Researcher: A tryptophan on a helix, near an exposed strand, marks the site on our target, a barstar family protein from Nocardioides.

The target sequence is: MSPPDDLPGDLLADVLAGRVPPAAHLWDPAYDVAALRATVERAGWRFLHLDASPDPTRAGTLEALGEVLALPRWWGRNLDALADSLRDVAADPAGDRTVLLWDGWAALAADNPRTLDVVLRLLTGAGLTVLLSGPLSTGPGPSDR

The starting minibinder, 86 residues long, is: SRHLYLLPIVEEKDNGLTYELYRNGRKVATVVIYDDEEIAKFYRYLQEIHEAERRSDAAIEALAAEIEAAGLEPDVVRALKRLLLA

Predicted complex (target, then binder):
């Protein structure tokens, strides 16, 4: 299945129609998270919001992932434990019908790009569609309303 | 509106990470990156390229010059510029 031509509306519609395989996409940070969640859930898809912006280090990202994936408080907080937990996500009947919005990815990319790469591989390998939304140093687009 | 995405496909020998870069549904480059500092710059420039959709031609030319001066390997520079100008 080929990737679609346009974002964000065209890509999201194509994803939710099952036309786009699991992948990581750069996403417009000005997009309203509540509206995105509503759109995704209205289509019958699961929406996860990974907000690692308070602590976008490796450890902070793993903590936020544990919360988003509803892992037990005693989970191992390492990449092997994450991979194991994602098998449960992939086995869910809605496993490949999940959109994960990642706020704070850019800081992790700057600090620990290998960890970012591994986490992205684990998420997309489990069937998730990942939207990468990080803070932009330059602010919003042409409109400041 | 245009979009960018990446599919890290295989970690190569010697810690190389392989990326396939797509723009508007078309693959524009495949690149292997070995150095952690270059991977970090690569992700930073991906974000800047994504933002450039709404910039003037002059801003796009300035970003291309920044990429050329970033100290990246020539294959990485070529891949990023292909993505920017696609």
């Amino acid at each position: 299945m080929s990737p679609p031509d346009d974002l964000p509306g065209d890509l999201l519609a194509d994803v939710l129609a099952g036309r786009v395989p699991p992948a990581a996409h750069l996403w417009d940070p000005a997009y309203d998270v509540a509206a995105l969640r509503a759109t995704v859930e209205r289509a019958g898809w699961r929406f996860l919001h990974l907000d690692a912006s308070p602590d976008p280090t490796r450890a902070g990202t793993l903590e936020a992932l544990g919360e988003v994936l509803a892992l037990p408080r005693w989970w191992g907080r390492n990449l092997d434990a994450l991979a194991d937990s994602l098998r449960d996500v992939a086995a869910d009947p809605a496993g490949d019908r999940t959109v994960l919005l990642w706020d704070g990815w850019a800081a992790l990319a700057a600090d620990n790009p290998r960890t970012l790469d591994v986490v992205l591989r684990l998420l997309t390998g489990a069937g998730l569609t990942v939207l990468l939304s990080g803070p932009l140093s330059t602010g919003p687009g042409p409109s400041d309303r | 509106s245009r979009h960018l995405y990446l599919l890290p496909i295989v970690e190569e020998k010697d810690n190389g990470l392989t990326y396939e870069l797509y723009r508007n549904g078309r693959k524009v480059a495949t690149v292997v990156i070995y150095d952690d500092e270059e991977i970090a710059k690569f992700y930073r420039y991906l974000q800047e390229i994504h933002e450039a959709e709404r910039r003037s031609d002059a801003a796009i030319e300035a970003l291309a010059a920044e990429i050329e001066a970033a100290g990246l390997e020539p294959d990485v520079v070529r891949a990023l510029k292909r993505l920017l100008l696609a």

How do they meet?

Modeller: The complexes are modelled and the binding outcomes predicted from them, so neither is measured. The binder's first strand pairs with target A24 and L26. Its first helix lies against target W105, A109, P113 and L116, while its loops reach target R114.

Researcher: Each trial mutates the best design so far, beginning with L17V+Y22K. Binder L17 rests against target R114 and D117, and Y22 has no lasting contact. What happens to binding?

Modeller: It is predicted to improve, so both mutations are carried forward. V17 only grazes those residues and K22 stays clear, but binder Y19 and Y43 now reach target D117. Binder R54 loses its salt bridge to target D28. The smaller valine may make room for the tyrosines, though neither mutation is tested alone.

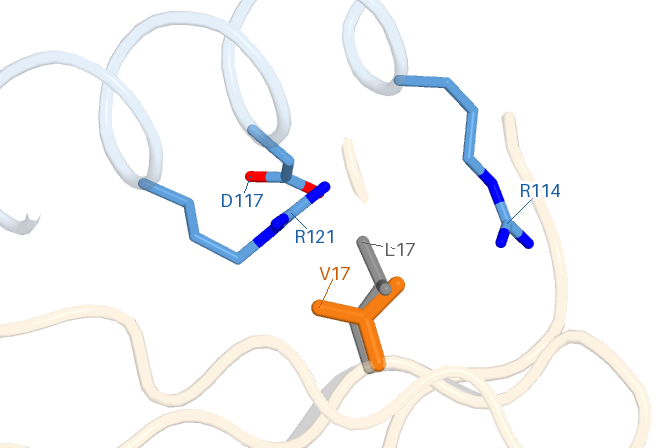
Binder L17V beside target R114, D117 and R121, with the old side chain gray, the new one orange and target residues blue. Only one of the repeated predictions is pictured each time, with dashes for its possible hydrogen bonds; only those that persist from model to model count as bonds in the text.

Researcher: N24W changes a binder loop residue with no stable target contact. What is the net effect?

Modeller: Essentially none is predicted, and it isn't kept. The tryptophan finds no steady partner either. The pose shifts, trading contacts along the binder's first strand, including L6's backbone bond to target A24. Those exchanges may cancel out.

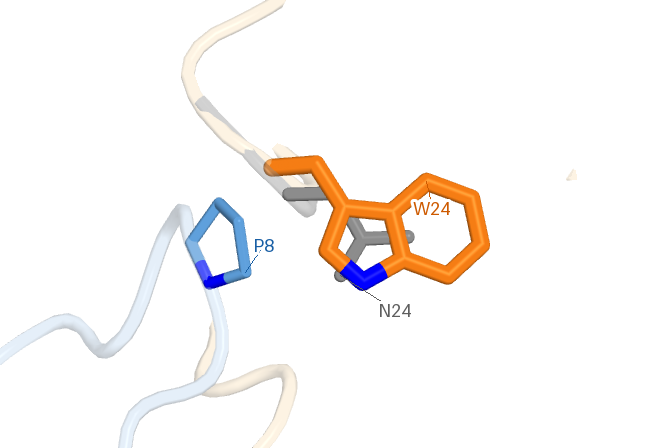
Binder N24W, shown with target P8.

Researcher: In V10K+A40Y, binder V10 starts against target D117 and R121, and A40 against target A110. Does the pair strengthen or weaken the complex?

Modeller: It weakens the modelled complex greatly and is dropped. K10 hardly reaches target R121, Y40 meets target A109 and A110, and the pose moves, separating binder P8 from target L120 and binder Y19 from target D117. Lysine near arginine may be repelled, or tyrosine may crowd the helices; either could be responsible.

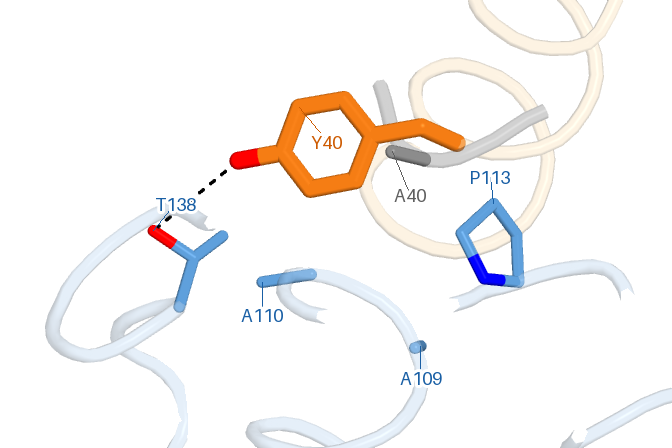
Binder A40Y with target A109, A110, P113 and T138.

Researcher: Binder L4 touches target L26, and Y5 touches target H25. Is binding lost with L4V+Y5R?

Modeller: No, predicted binding is preserved, and the best design so far stands. V4 now contacts target L11 and W27, while R5 bonds to the backbone of target L26. The strand seems to find a different but comparable fit.

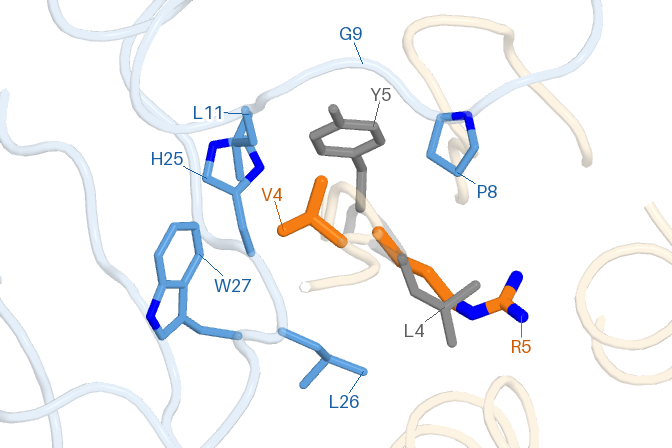
Binder L4V+Y5R with target L11, H25, L26 and W27.

Researcher: Binder N15 has a backbone hydrogen bond to target R114, and V17 grazes target R114 and D117. What happens with N15G+V17T?

Modeller: Binding is expected to stay level, so neither is adopted. G15 gives up its bond, while T17 hydrogen-bonds to both target residues. Threonine is shaped like valine but carries a hydroxyl, which may offset the loop's loss.

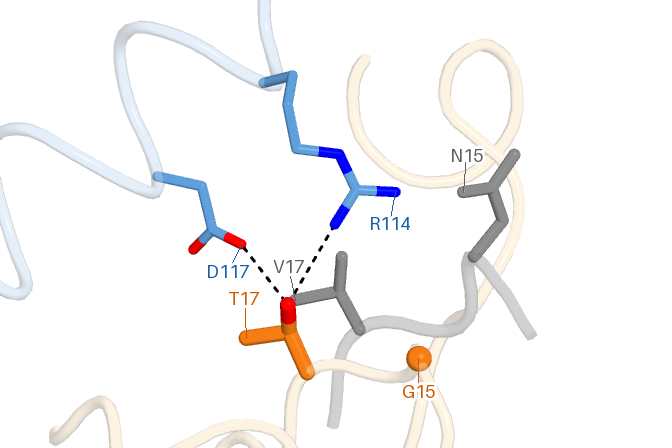
Binder N15G+V17T with target R114 and D117.

Researcher: N15D+H50Y changes that same asparagine and binder H50, which lies against target L26. What is the net effect?

Modeller: No real change is predicted, and the pair is set aside. D15 retains the backbone bond. Y50 spreads across target L26, W27 and D28 and bonds to D28's backbone, while binder E12 forms a salt bridge with target R114. The contacts don't explain why this brings no gain.

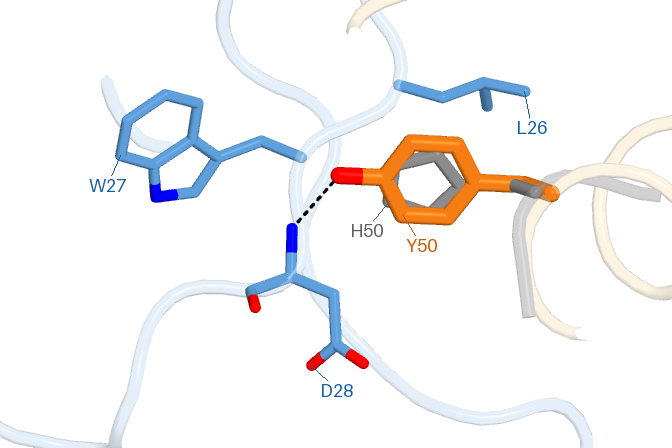
Binder H50Y with target L26, W27 and D28.

Researcher: Binder I39, in the first helix, sits against target P113 and R114. Does I39L strengthen or weaken the complex?

Modeller: It strengthens the predicted complex and is kept. L39 rests on target P113 alone, binder A40 joins it there, and binder Q47 hydrogen-bonds to target W105. Leucine branches farther from the backbone and generally suits helices better, so it may seat this one more comfortably. The gain comes despite binder Y43 losing a hydrogen bond to target D117.

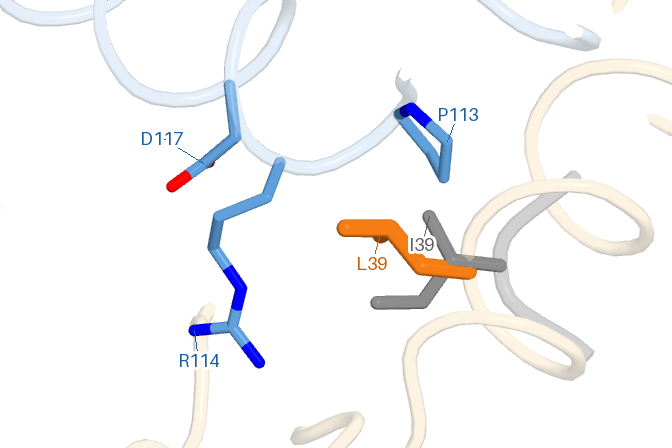
Binder I39L with target P113, R114 and D117.

Researcher: Binder G25 is in a loop with no steady contact, and A40 now touches target P113. Is binding lost with G25K+A40V?

Modeller: No, it holds in the prediction, though neither mutation is retained. K25 forms a salt bridge with target D14, and V40 stays on target P113. There seems to be room for valine, and an exposed salt bridge may barely repay the cost of shedding water.

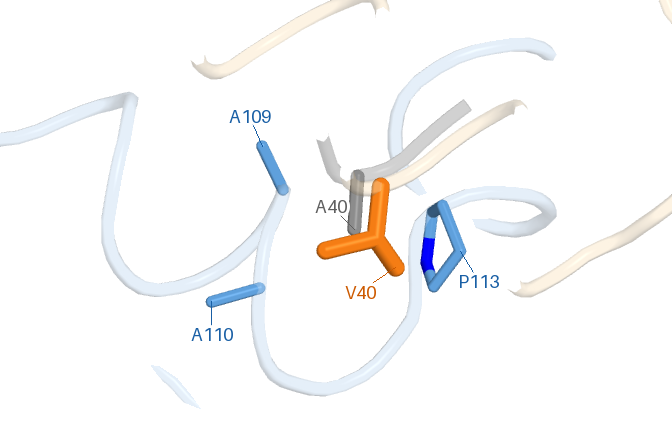
Binder A40V with target A109, A110 and P113.

Researcher: By now binder L4 and Y5 only brush target L26 and H25, respectively. What happens with L4I+Y5K?

Modeller: Predicted binding improves, and both go forward. I4 lies against target L26 and pairs with its backbone, while K5 lies along target A23 and H25. Isoleucine favors strands and may steady the pairing, and a flexible lysine may fit more easily than a ring. The similar L4V+Y5R gave no gain on an earlier design, so exact shape or context probably matters. The credit belongs to the pair.

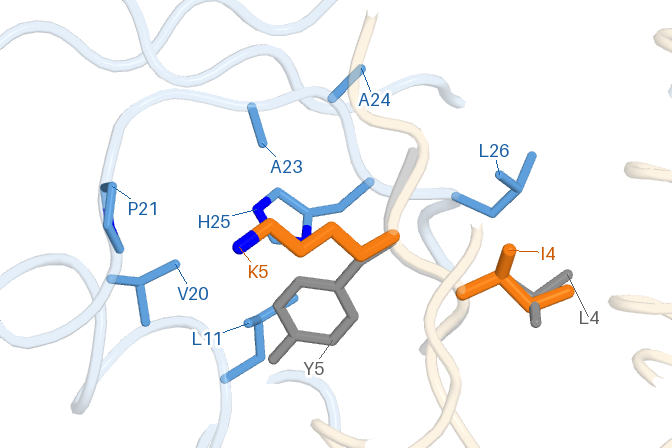
Binder L4I+Y5K with target A23, A24, H25 and L26.

Researcher: L39I restores isoleucine where binder L39 touches target P113. What is the net effect?

Modeller: A net loss in computed binding, so leucine stays. I39 regains target R114, and binder Y19 and Y43 settle against target D117, but binder P8, I9 and T18 all lose their contacts with target R121. Both directions of this swap favor leucine, perhaps because it positions the rest of the binder better.

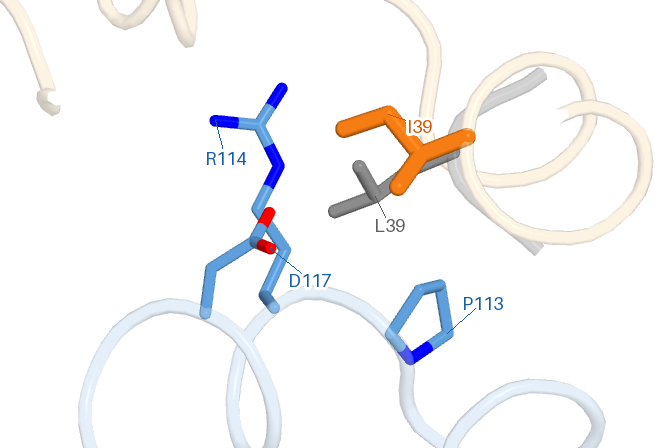
Binder L39I with target P113, R114 and D117.

Researcher: Binder H3 touches target L11, and Y43 nestles among target W105, A109, P113 and L116. Does H3N+Y43F strengthen or weaken the complex?

Modeller: Neither, by prediction, and the design is unchanged. N3 only skims target L11 and L26. F43 keeps the tyrosine's neighbors and adds target D117, which suggests that the ring supplies the fit in this largely hydrophobic patch.

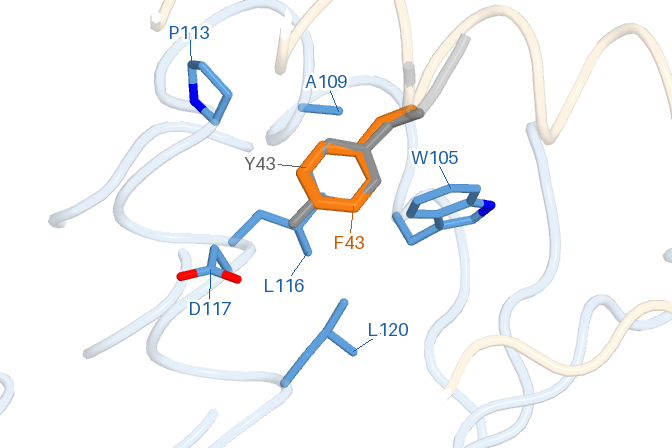
Binder Y43F with target W105, A109, P113, L116 and D117.

Researcher: Binder T18, in the second strand, has a backbone hydrogen bond to target R121, while R55 has no steady partner. Is binding lost with T18S+R55E?

Modeller: No, it is predicted to be preserved, and the pair isn't taken up. S18 makes the same bond, and E55 stays off the target. A bond through the backbone plausibly has little need of threonine's methyl group.

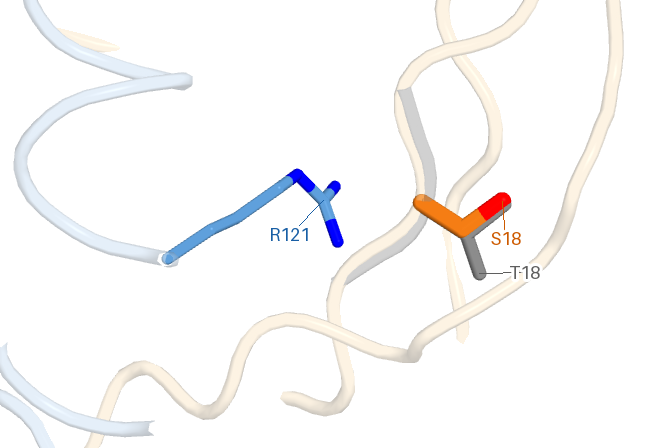
Binder T18S with target R121.

Researcher: Binder K5 lies along target A23 and H25, and D36 forms a salt bridge with target R114. What happens with K5Q+D36A?

Modeller: Modelled binding stays level, so K5 and D36 remain. Q5 still touches target H25, and A36 rests against target R114 without the bridge. Binder Q47 also settles against target W105. Neither charge appears essential, although opposing effects could be hidden within the pair.

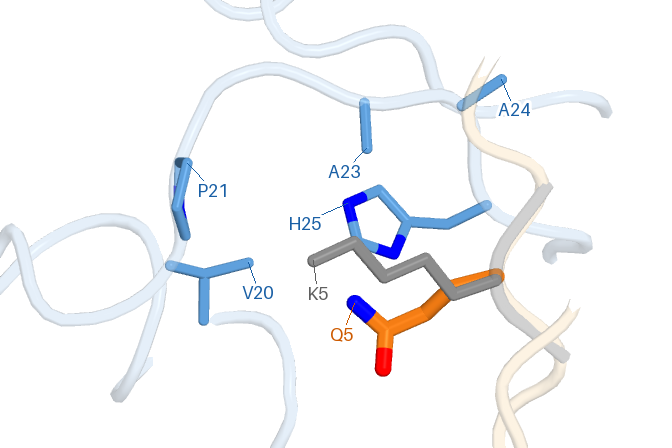
Binder K5Q with target V20, P21, A23, A24 and H25.

Researcher: S1Y+E48F changes the binder's first residue and a position in its first helix, neither in steady contact with the target. What is the net effect?

Modeller: A predicted net loss, and both are discarded. Y1 merely brushes target G9 and D28, and F48 finds no lasting partner, though binder Q47 gains packing against target W105. The contacts don't account for the decline. Leaving aromatic rings exposed in place of polar groups is one possible cost.

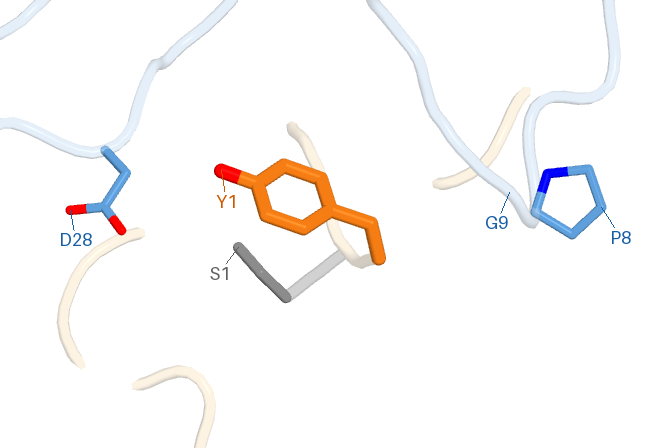
Binder S1Y with target P8, G9 and D28, the old binder laid onto the new pose.

Researcher: Take Y43F alone, with binder Y43 again among target W105, A109, P113 and L116. Does it strengthen or weaken the complex?

Modeller: It does neither in the model, so tyrosine stays. F43 holds those contacts and also reaches target D117 and L120. With the mutation isolated, this is more direct evidence that the hydroxyl is dispensable.

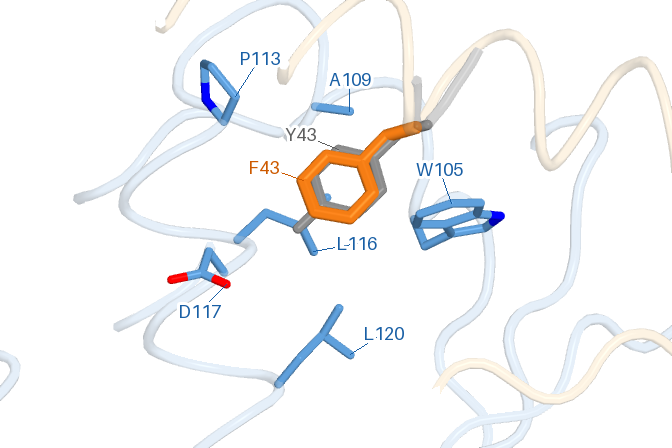
Binder Y43F with target W105, A109, P113, L116, D117 and L120.

Researcher: In the binder's loops, N24 grazes target D6 and Y34 has a backbone hydrogen bond to target R114. Is binding lost with N24D+Y34R?

Modeller: No, it is expected to hold, and the best design so far stands. Neither new residue keeps a steady target contact, so those loop interactions probably contribute little.

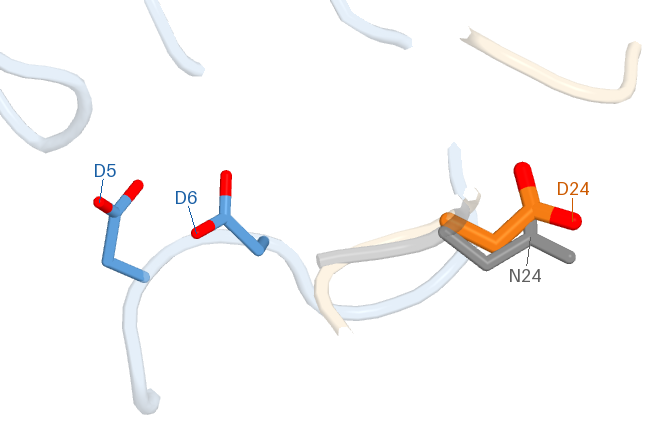
Binder N24D with target D5 and D6.

Researcher: Binder K5 contacts target A23 and H25, while L6 rests on target A24 and pairs with its backbone. What happens with K5Y+L6Y?

Modeller: Predicted binding deteriorates, and the pair is rejected. The pose shifts, taking Y5 to target L26 and Y6 to target L11 and H25. Binder L7 takes over the backbone bond to target A24, and binder I4 loses its bond to target L26. Adjacent bulky rings may push the strand out of register, though neither can be blamed alone.

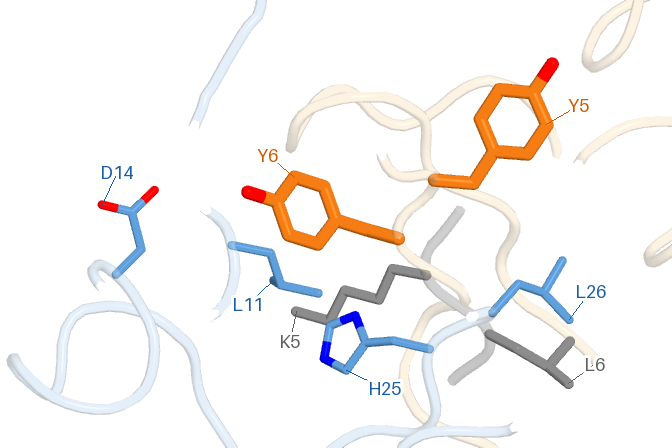
Binder K5Y+L6Y with target L11, D14, H25 and L26, the old binder laid onto the new pose.

Researcher: Binder V10, in a loop, now makes only glancing contact with target R121. What is the net effect of V10S?

Modeller: No net effect is predicted, and valine stays. Serine touches target R121 just as lightly. The position seems to accept a small side chain, polar or not, which leaves open whether lysine caused the earlier large loss.

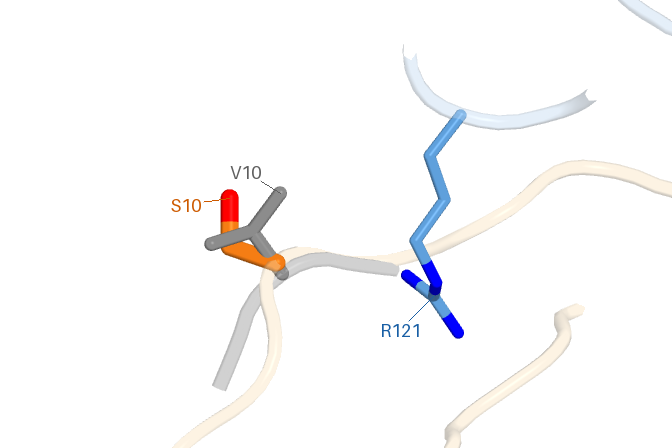
Binder V10S with target R121.

Researcher: Which design comes out best overall?

Modeller: The one carrying L4I+Y5K+L17V+Y22K+I39L. It is predicted to bind far better than the start, and its interface is modelled with confidence.

Its sequence is: SRHIKLLPIVEEKDNGVTYELKRNGRKVATVVIYDDEELAKFYRYLQEIHEAERRSDAAIEALAAEIEAAGLEPDVVRALKRLLLA

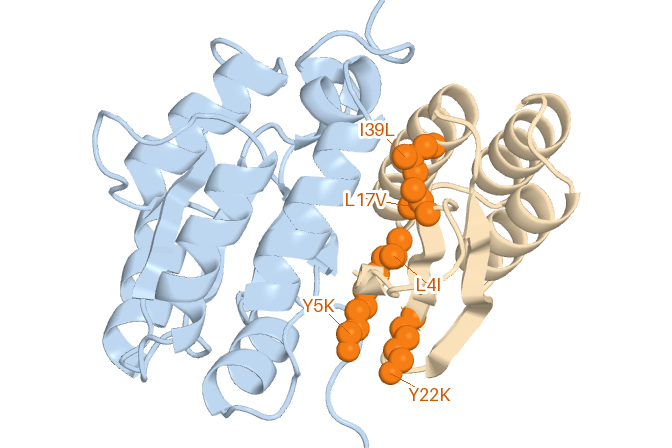
The whole final complex, with the target pale blue, the binder pale orange and side chains that differ from the start as orange spheres.

Researcher: What does this target want from a binder?

Modeller: The predictions favor a strand paired with the target's own, with binder I4 and L6 bonded to the backbones of target L26 and A24. Between them, a flexible residue such as lysine or glutamine suits position 5. On the binder's helix, they favor leucine at 39 and a small residue at 40 against target P113, plus tyrosine or phenylalanine at 43 beside target W105 and L116. A compact residue at binder position 17 suits the approach to target D117, while binder I9 and T18 hold target R121 through backbone bonds.

They disfavor isoleucine at 39, tyrosines at both 5 and 6, aromatics at both 1 and 48, and above all lysine at 10 combined with tyrosine at 40. Extra salt bridges and hydrogen bonds around the rim bring no predicted gain in the combinations tried, so the fit of the strand and helix appears to matter more.